# A nanobody on a charged helical face: lessons in side-chain choice

Some protein surfaces ask a binder to satisfy opposite charges and greasy patches within a few residues of each other. This target, a radical SAM protein from Proteiniclasticum (the sequence may be one domain of it), presents such a surface. Its helices display the basic residues Arg160 and Arg163 close to the acidic Glu167 and Glu171, with Ala164 and Met168 offering nonpolar surface between them. Beside the helices, a loop exposes Leu154 and Leu155.

Target sequence: MPKYKKIYMEITSACNLSCSFCPEIKRPKSFLSVEEFERRLQEIRPYTDYIYLHVKGEPLLHPALEKLLDLCMENKIQVNLTTNGTLLSKHQEMLLRKPALRQVNFSLHSLDGNEEERDKGSYMRTILDFAKEASQKGRPIVSLRFWNIDPSDLLSLDARKNRALLEMIEEEFHLDHPILEKVQPGRGLKLAEGIYINQDHEF

The binder is a nanobody, a single antibody domain that reaches its target mainly through three loops, CDR1, CDR2 and CDR3. Residues are numbered sequentially along each chain shown.

Starting nanobody: QVQLQESGGGLVQAGGSLRLSCAVSGITFSKLHMYWYRQAPGKQRELVAIILSTGSIAYADSAKGRFTISRDNTKNTVYLQMDNLKPEDTAVYYCNAERAFLEYWGQGTQVTVSS

Computed backbone of the complex, before any changes:
């Protein structure tokens, strides 16, 4: 059977953030039903080994996400999940139990807003704890994703936030060099077994 | 535990100079990014100057050309040299240290510039 490179199955268009870089969603906010998801999963099963659950919405908002992941396991389809991570503390134990979950990508640029420095640190701590537990279990793979870092900008609040974010990661994994010196376009940087950091290159 | 102690504030006439110091204890100073902020009465706290652990320096527009930030890692101290002071520089000046979302503030030192 021919394999497709990537198949996206958007399970929700709803998001709990209003990020300035995210295009406006003009269609009604909705959640794909468990029954419709299963039907689509049966249709794509011959053509792929894995799917992506995200286009623009936040998949951790889906009220039946656990059931959707169980259906993926039953159909032998692996899942790549992309999330802003803000709801991770409510879902982390469930996600770590799901055999179908191949990879979780965290969009760290979602930290923009009015949060205080310690709240951003707590958010990052939760993500890093998840990543290390996933590494110990051998799944899912965790990818930390960021973009829009201008190394010449020292003054803005975004620059301070981005500097602190990367440094927290560098210290967590005992890196001997700044991430920005080592991360490669299109490849990212391995932080530990099953843990990567990537910079977006499309702007 | 971690302490940031500012000193060097005071009363000075317009056109004069002051040198602020902030001594840091209880944490590895050489890894910290150091900041000076100020807050005038009735105004929000504003950034004045930055010196990163790497030595990279930047100034807010209000400070450029008049203020100089520096650090001495052997003394665990950051400095703010303030020259050609103006009445609008009157504020409480705060030392701020940060690394990886860990953040510490001093109690501040008053700078008063008389006309």
């Amino acid at each position: 059977m021919p394999k497709y490179k990537k198949i996206y199955m958007e399970i929700t268009s709803a998001c709990n953030l209003s990020c300035s870089f995210c295009p406006e969603i003009k269609r009604p906010k909705s959640f794909l039903s468990v029954e419709e998801f299963e039907r689509r999963l049966q249709e794509i099963r011959p053509y792929t080994d894995y799917i992506y659950l995200h286009v623009k919405g936040e998949p951790l908002l889906h009220p039946a996400l656990e059931k959707l992941l169980d259906l993926c396991m039953e159909n032998k389809i692996q899942v790549n999940l992309t999330t802003n991570g803000t709801l991770l503390s409510k879902h982390q134990e469930m996600l770590l139990r799901k055999p179908a979950l191949r990879q979780v990508n965290f969009s760290l640029h979602s930290l923009d807003g009015n949060e205080e420095e310690r709240d951003k640190g707590s958010y990052m701590r939760t993500i890093l704890d998840f990543a290390k537990e996933a590494s110990q279990k051998g799944r899912p793979i965790v990818s930390l994703r960021f973009w829009n870092i201008d190394p010449s900008d020292l003054l803005s609040l975004d620059a301070r936030k981005n500097r602190a974010l990367l440094e927290m990661i560098e210290e967590e994994f005992h890196l001997d060099h700044p991430i920005l010196e080592k991360v490669q376009p299109g490849r990212g940087l391995k932080l530990a077994e099953g843990i990567y950091i990537n910079q977006d290159h499309e702007f | 535990q971690v302490q940031l102690q500012e000193s060097g504030g005071g009363l000075v006439q317009a056109g004069g100079s002051l040198r602020l110091s902030c001594a840091v204890s209880g944490i590895t100073f050489s890894k910290l990014h150091m900041y000076w902020y100020r807050q005038a009465p009735g105004k929000q706290r504003e950034l004045v100057a930055i010196i990163l652990s790497t030595g990279s320096i930047a100034y807010a527009d209000s400070a450029k050309g008049r203020f100089t930030i520096s650090r001495d890692n052997t003394k665990n101290t950051v400095y703010l040299q303030m020259d050609n002071l103006k009445p609008e520089d009157t504020a409480v000046y705060y030392c701020n240290a940060e690394r990886a979302f860990l953040e510490y503030w001093g109690q501040g030192t008053q700078v008063t510039v008389s006309s």

Both the structures and the binding outcomes described here are computed, not measured; whether any of these designs binds in reality is unknown.

In the starting model, the binder's Tyr35, Tyr37, Asn96 and Glu103 engage target Arg160 or Arg163, Arg99 pairs with Glu167 and Glu171, and Phe101 lies against the nonpolar helical surface. Ile50, Leu52 and Ala58 form a CDR2 patch near the leucine loop. Each design below changes the parent sequence, meaning the best one so far.

## Isoleucine 50 to phenylalanine, leucine 52 to lysine

This design pairs two CDR2 swaps, isoleucine 50 to phenylalanine and leucine 52 to lysine, and computed binding goes far down. The parent sequence stays. Ile50 rests on target Leu155 and Leu52 on target Arg163, but the variant has no reliable predicted placement. Lysine near Arg163 would bring like charges together, a plausible part of the problem, though the two swaps are not separated.

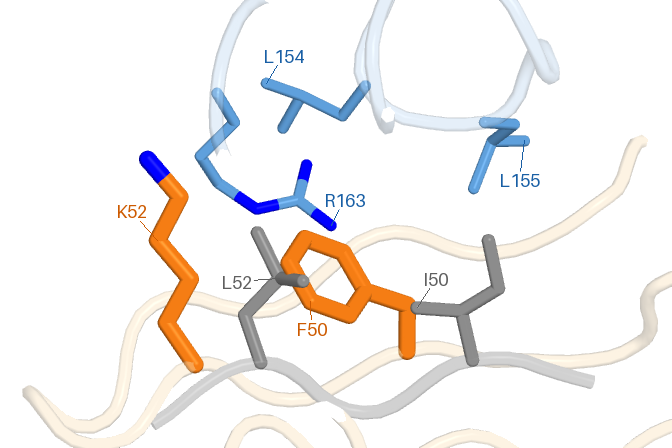
Close-up of isoleucine 50 to phenylalanine and leucine 52 to lysine, with the old side chains in gray, the new ones in orange and target Leu154, Leu155 and Arg163 in blue. In every panel, a dashed line is a polar contact in that particular model; the text counts only contacts that most of the models share.

## Lysine 31 to arginine

Swapping lysine 31 to arginine in CDR1 sends computed binding up, and arginine joins the parent sequence. Lys31 has no lasting contact with the target, whereas Arg31 forms a salt bridge with target Glu171. Both residues are positively charged, so the likely advantage is arginine's larger charged group, which may hold the acid more steadily.

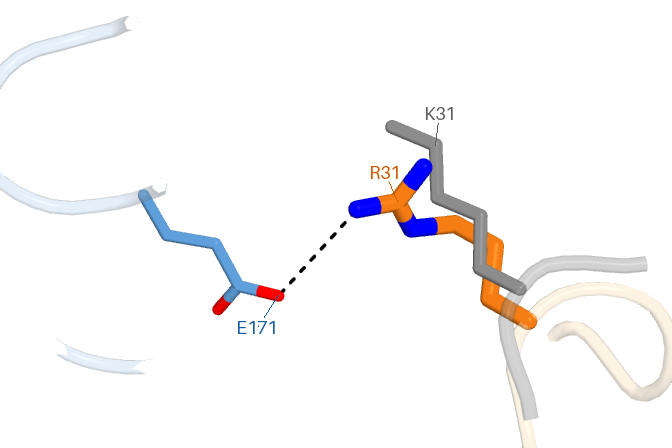
Close-up of lysine 31 to arginine beside target Glu171.

## Glutamate 98 to aspartate

Shortening glutamate 98 to aspartate in CDR3 leaves computed binding about level, so the parent sequence keeps glutamate. Glu98 lies against target Arg160 but also sits near the like-charged Glu167. Asp98 forms a salt bridge with Arg160, while neighboring Phe101 loses its contact with Met124. The gain and the loss may roughly cancel.

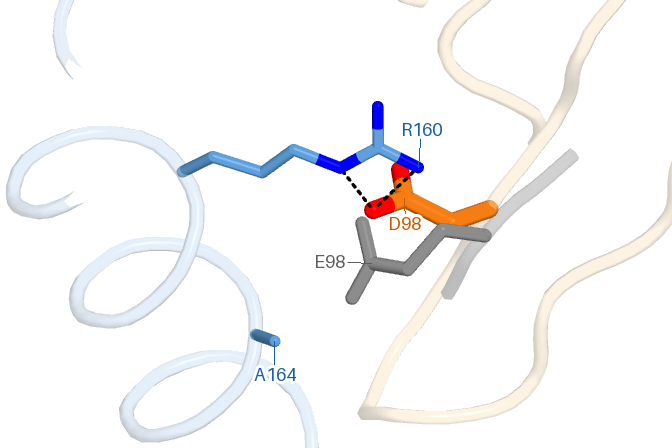
Close-up of glutamate 98 to aspartate near target Arg160 and Ala164.

## Arginine 31 to asparagine, leucine 52 to glutamine, alanine 100 to lysine

With arginine 31 to asparagine, leucine 52 to glutamine and alanine 100 to lysine made together, computed binding drops far down; none is kept. Asn31 loses the salt bridge to target Glu171, and Gln52 moves from Arg163 to Leu154. Lys100 gains its own salt bridge with Glu171, but the backbone hydrogen bond from position 100 to Glu167 disappears. One new charge pair evidently does not make up for the combined losses, whose individual shares are unknown.

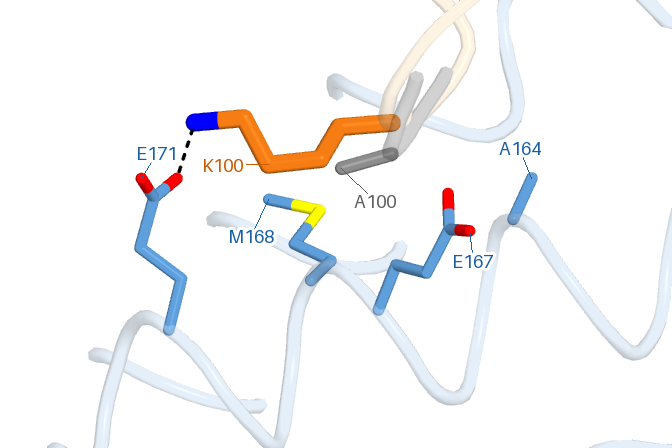
Close-up of alanine 100 to lysine among target Ala164, Glu167, Met168 and Glu171.

## Arginine 99 to asparagine

Changing arginine 99 to asparagine in CDR3 takes computed binding far down, and arginine remains. Arg99 packs against target Glu167 and forms salt bridges with both Glu167 and Glu171. Asparagine is shorter and uncharged, so it cannot replace those charge pairs, and the model finds no dependable arrangement for the variant.

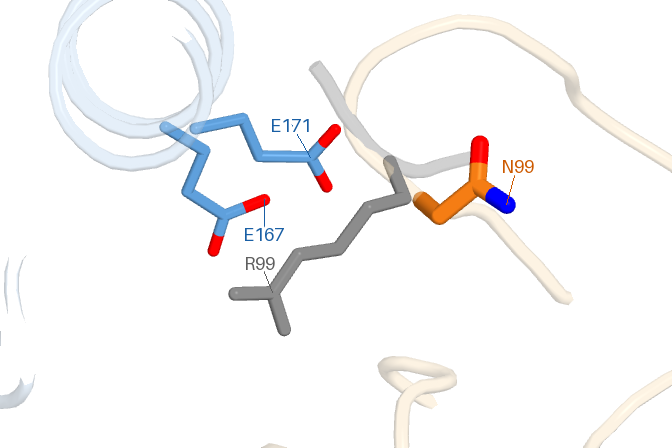
Close-up of arginine 99 to asparagine near target Glu167 and Glu171.

## Tyrosine 59 to leucine

Replacing tyrosine 59 with leucine in CDR2 barely moves computed binding, and the parent sequence is unchanged. Either side chain only grazes target Leu155. The binder's Leu52 picks up packing on Leu154, without a visible benefit. The likely lesson is that position 59 lies at the edge of the interface, where side-chain identity matters little.

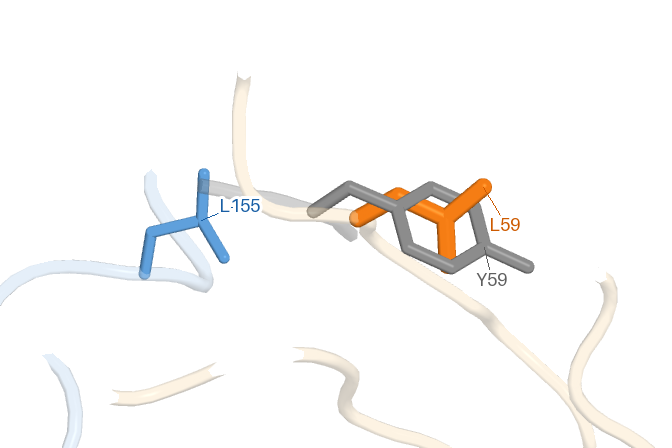
Close-up of tyrosine 59 to leucine by target Leu155.

## Tyrosine 35 to glutamine, alanine 58 to valine, phenylalanine 101 to arginine

Tyrosine 35 to glutamine, alanine 58 to valine and phenylalanine 101 to arginine, tried as one design, push computed binding far down. The parent sequence stands. Tyr35 packs on target Arg160 and hydrogen-bonds to Arg163, Ala58 touches the two loop leucines, and Phe101 covers a nonpolar area including Ala164, Leu165 and Met168. The variant has no trustworthy modelled contacts. A charged arginine suits that nonpolar area poorly, but the blame cannot be divided among the three swaps.

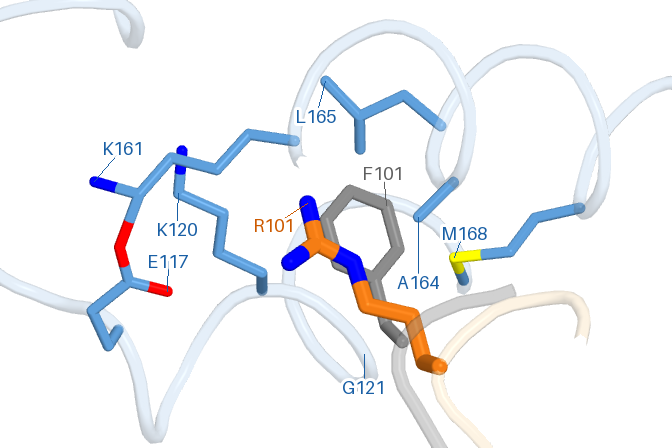
Close-up of phenylalanine 101 to arginine, with target Lys120, Gly121, Ala164, Leu165 and Met168 among the residues drawn.

## Alanine 100 to leucine

Enlarging alanine 100 to leucine sends computed binding far down, so alanine stays. Ala100 packs on target Glu167 and Met168 while its backbone hydrogen-bonds to Glu167. Leu100 reaches Glu171 as well, yet that backbone bond is lost and Arg99 no longer packs on Glu167. The added bulk probably pushes the loop out of its favorable position.

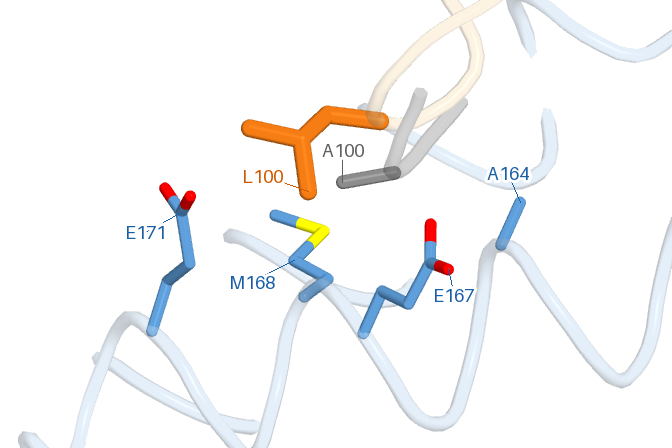
Close-up of alanine 100 to leucine among target Ala164, Glu167, Met168 and Glu171.

## Serine 56 to lysine, glutamate 98 to aspartate, phenylalanine 101 to tyrosine

The trio of serine 56 to lysine, glutamate 98 to aspartate and phenylalanine 101 to tyrosine moves computed binding up, and all three enter the parent sequence. Position 56 merely brushes target Leu154 before and after. Asp98 again pairs with Arg160. Tyr101 gives up much of phenylalanine's packing, keeping Gly121 and Met168, but gains a hydrogen bond to Arg125. Since aspartate alone made little difference, the gain probably depends on the other swaps or on the combination; tyrosine's polar hydroxyl is one candidate.

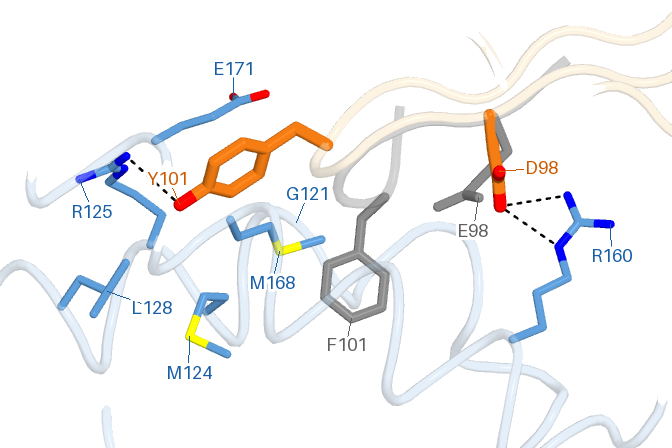
Close-up of phenylalanine 101 to tyrosine and glutamate 98 to aspartate, with target Gly121, Arg125, Arg160 and Met168 among the residues drawn.

## Aspartate 98 to phenylalanine, arginine 99 to lysine, tyrosine 101 to phenylalanine

Three CDR3 swaps, aspartate 98 to phenylalanine, arginine 99 to lysine and tyrosine 101 to phenylalanine, bring computed binding down, and none is adopted. Phe98 packs on target Arg160 and Ala164 but cannot form aspartate's salt bridge. Lys99 makes only glancing contact with Glu167 and Glu171. Phe101 recovers broad packing while losing the bond to Arg125. Weakened charge pairing is a reasonable explanation for the group, not for any one swap.

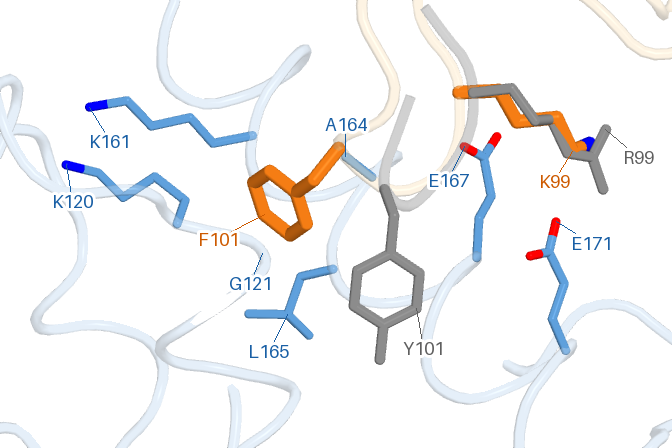
Close-up of tyrosine 101 to phenylalanine and arginine 99 to lysine, with target Lys120, Ala164, Glu167 and Glu171 among the residues drawn.

## Histidine 33 to leucine, tyrosine 35 to arginine, leucine 52 to isoleucine

When histidine 33 becomes leucine, tyrosine 35 arginine and leucine 52 isoleucine, computed binding goes far down, leaving the parent sequence as it was. His33 hydrogen-bonds to target Glu167 and packs on Arg163, which Tyr35 and Leu52 also contact. No dependable placement emerges for the variant. Arginine at position 35 would face the basic Arg160 and Arg163, a likely source of repulsion, although the other swaps may contribute.

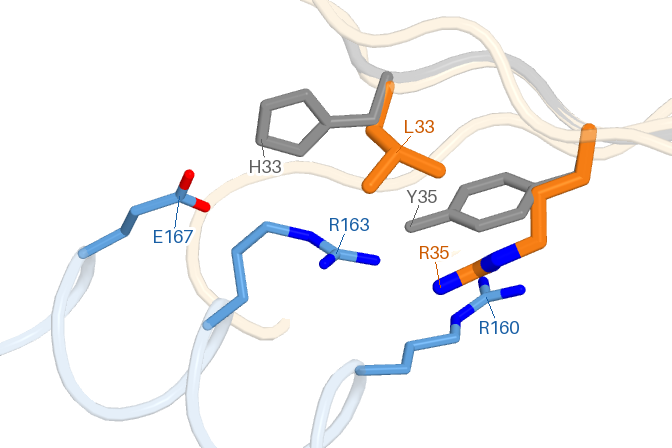
Close-up of tyrosine 35 to arginine and histidine 33 to leucine near target Arg160, Arg163 and Glu167, with the variant laid onto the earlier design's pose.

## Threonine 28 to isoleucine, arginine 99 to phenylalanine

Threonine 28 to isoleucine and arginine 99 to phenylalanine together lift computed binding, and both are carried forward. Residue 28 has no steady target contact in either form. Phe99 gives up arginine's salt bridge with Glu171 but packs on both Glu167 and Glu171. Its broad aromatic surface may make good use of the nonpolar parts of those side chains, though the pair was never split to show which swap matters.

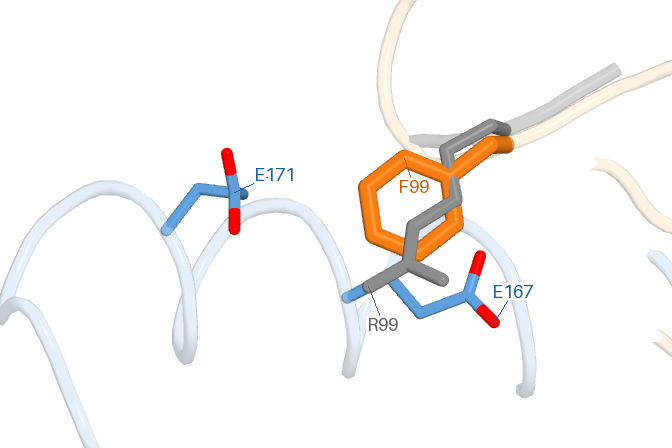
Close-up of arginine 99 to phenylalanine beside target Glu167 and Glu171.

## Histidine 33 to glutamine, isoleucine 50 to leucine

Joining histidine 33 to glutamine with isoleucine 50 to leucine lowers computed binding, and neither is kept. Gln33 retains the hydrogen bond to target Glu167 but loses packing on Arg163. Leu50 still covers Leu154 and Leu155. Tyr101 gains contacts with Lys120, Ala164 and Leu165, which do not rescue the design. Losing histidine's aromatic ring may matter, but this pair alone cannot settle it.

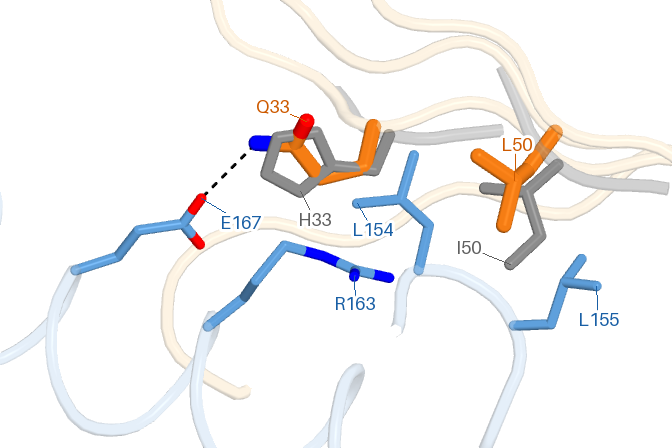
Close-up of isoleucine 50 to leucine and histidine 33 to glutamine near target Leu154, Leu155, Arg163 and Glu167.

## Alanine 100 to glycine

Trimming alanine 100 to glycine takes computed binding down, so alanine holds its place. Gly100 keeps the backbone hydrogen bond to target Glu167 but loses packing on Glu167 and Met168. Tyr101 gains contact with Lys120 and Ala164. The missing methyl group, and perhaps the extra flexibility glycine brings, could account for the drop.

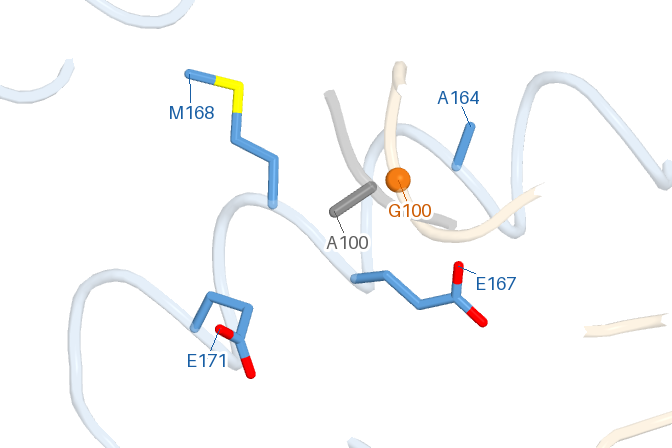
Close-up of alanine 100 to glycine among target Ala164, Glu167, Met168 and Glu171.

## Isoleucine 50 to leucine

On its own, isoleucine 50 to leucine leaves computed binding essentially flat, and the parent sequence retains isoleucine. Both side chains pack on target Leu154 and Leu155, although nearby Leu52 loses its contact with Leu154. The two are similar in size and greasiness, which fits the result. It also suggests that glutamine 33 accounts for much of the decline when these swaps were paired.

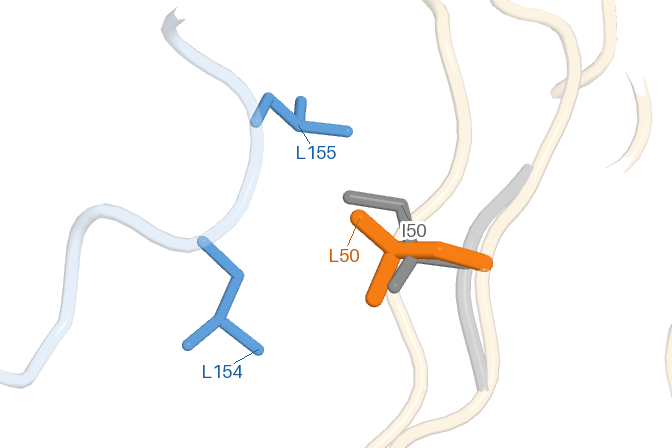
Close-up of isoleucine 50 to leucine against target Leu154 and Leu155.

## Phenylalanine 99 to lysine, tyrosine 101 to phenylalanine

Phenylalanine 99 to lysine plus tyrosine 101 to phenylalanine brings computed binding down; the parent sequence stays. Lys99 forms a salt bridge with target Glu167 but no longer packs on Glu171. Phe101 spreads across more of the surface, including Lys120, Met124 and Leu165. On paper these contacts look richer, so they do not explain the decline.

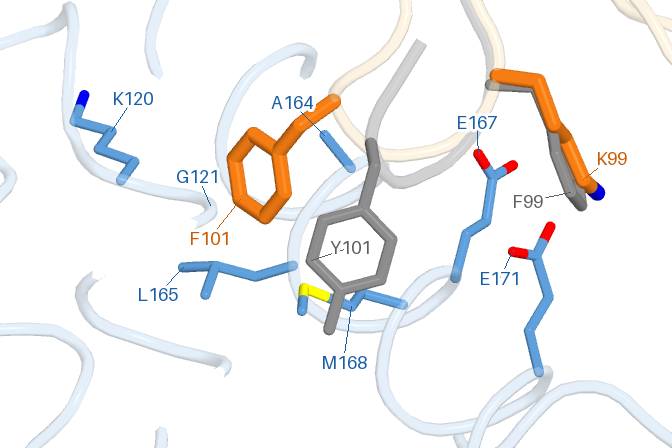
Close-up of tyrosine 101 to phenylalanine and phenylalanine 99 to lysine, with target Lys120, Ala164, Glu167 and Glu171 among the residues drawn.

## Aspartate 98 to glutamine, phenylalanine 99 to arginine, tyrosine 101 to phenylalanine

Aspartate 98 to glutamine, phenylalanine 99 to arginine and tyrosine 101 to phenylalanine, combined, send computed binding far down, and all are dropped. Arg99 forms salt bridges with target Glu167, Glu170 and Glu171, and Phe101 packs widely. Yet uncharged Gln98 loses the pairing with Arg160, Asn96 loses its hydrogen bond there, and Arg31 lets go of Glu171. New charge pairs in one place seem to come at the cost of established ones elsewhere.

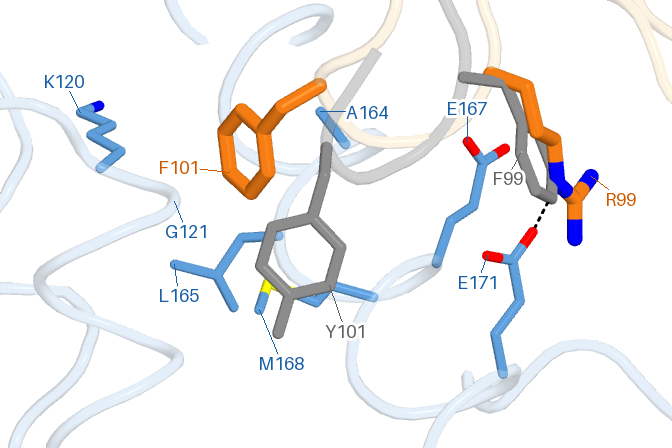
Close-up of tyrosine 101 to phenylalanine and phenylalanine 99 to arginine, with target Lys120, Ala164, Glu167 and Glu171 among the residues drawn.

## Tyrosine 35 to phenylalanine, alanine 100 to threonine

Tyrosine 35 to phenylalanine, made alongside alanine 100 to threonine, drives computed binding far down, and the parent sequence is retained. Phe35 lacks the hydroxyl needed for tyrosine's hydrogen bond to target Arg163, and Thr100 puts a bulkier side chain where alanine sits against Glu167 and Met168. Either change could hurt, but with no reliable modelled placement, their shares remain open.

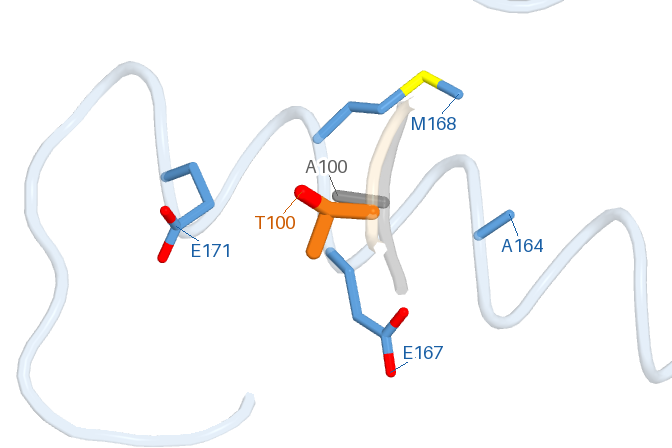
Close-up of alanine 100 to threonine among target Ala164, Glu167, Met168 and Glu171, with the variant laid onto the earlier design's pose.

## The best sequence

The overall best is the design that introduced isoleucine 28 and phenylalanine 99. It also carries Arg31, Lys56, Asp98 and Tyr101, and its computed binding is far above the starting nanobody's.

Final nanobody: QVQLQESGGGLVQAGGSLRLSCAVSGIIFSRLHMYWYRQAPGKQRELVAIILSTGKIAYADSAKGRFTISRDNTKNTVYLQMDNLKPEDTAVYYCNADFAYLEYWGQGTQVTVSS

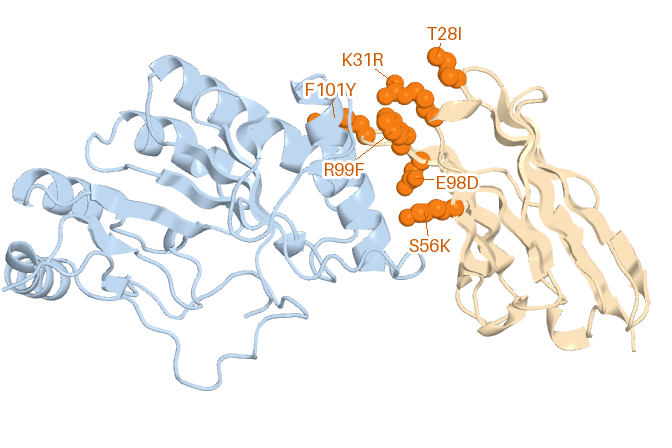
The whole final complex, with the target in pale blue, the binder in pale orange and the side chains that differ from the start as orange spheres.

## What this target wants from a binder

The predictions favor matching each charge on the helices with its opposite. Arginine at binder position 31 suits target Glu171, and an acid at 98 suits Arg160: aspartate and glutamate score alike when compared directly, while phenylalanine and glutamine appear only in weaker combinations. Tyrosine at 35 is the safest choice beside Arg160 and Arg163, since every design replacing it falls far, always with other swaps present. Histidine at 33 also looks worth keeping.

Position 100 gives the clearest lesson. It needs a small side chain, and alanine fits: leucine alone is much worse, glycine alone is worse, and lysine and threonine fail in company. Next to it, phenylalanine at 99 and tyrosine at 101 belong to the best predicted sequence, but both arrived with other swaps. Tyrosine's hydrogen bond to Arg125 is absent from the final model, so it cannot fully explain that preference.

Toward the leucine loop, position 50 wants a medium-sized nonpolar residue, either isoleucine or leucine. Leucine at 52 and alanine at 58 are sensible to keep, although their replacements were tested only in combinations. Position 59 is tolerant. The predictions advise against placing positive charge near Arg160 and Arg163, adding bulk at position 100, or trading an established charge pair for a new one merely because the new contacts look more numerous.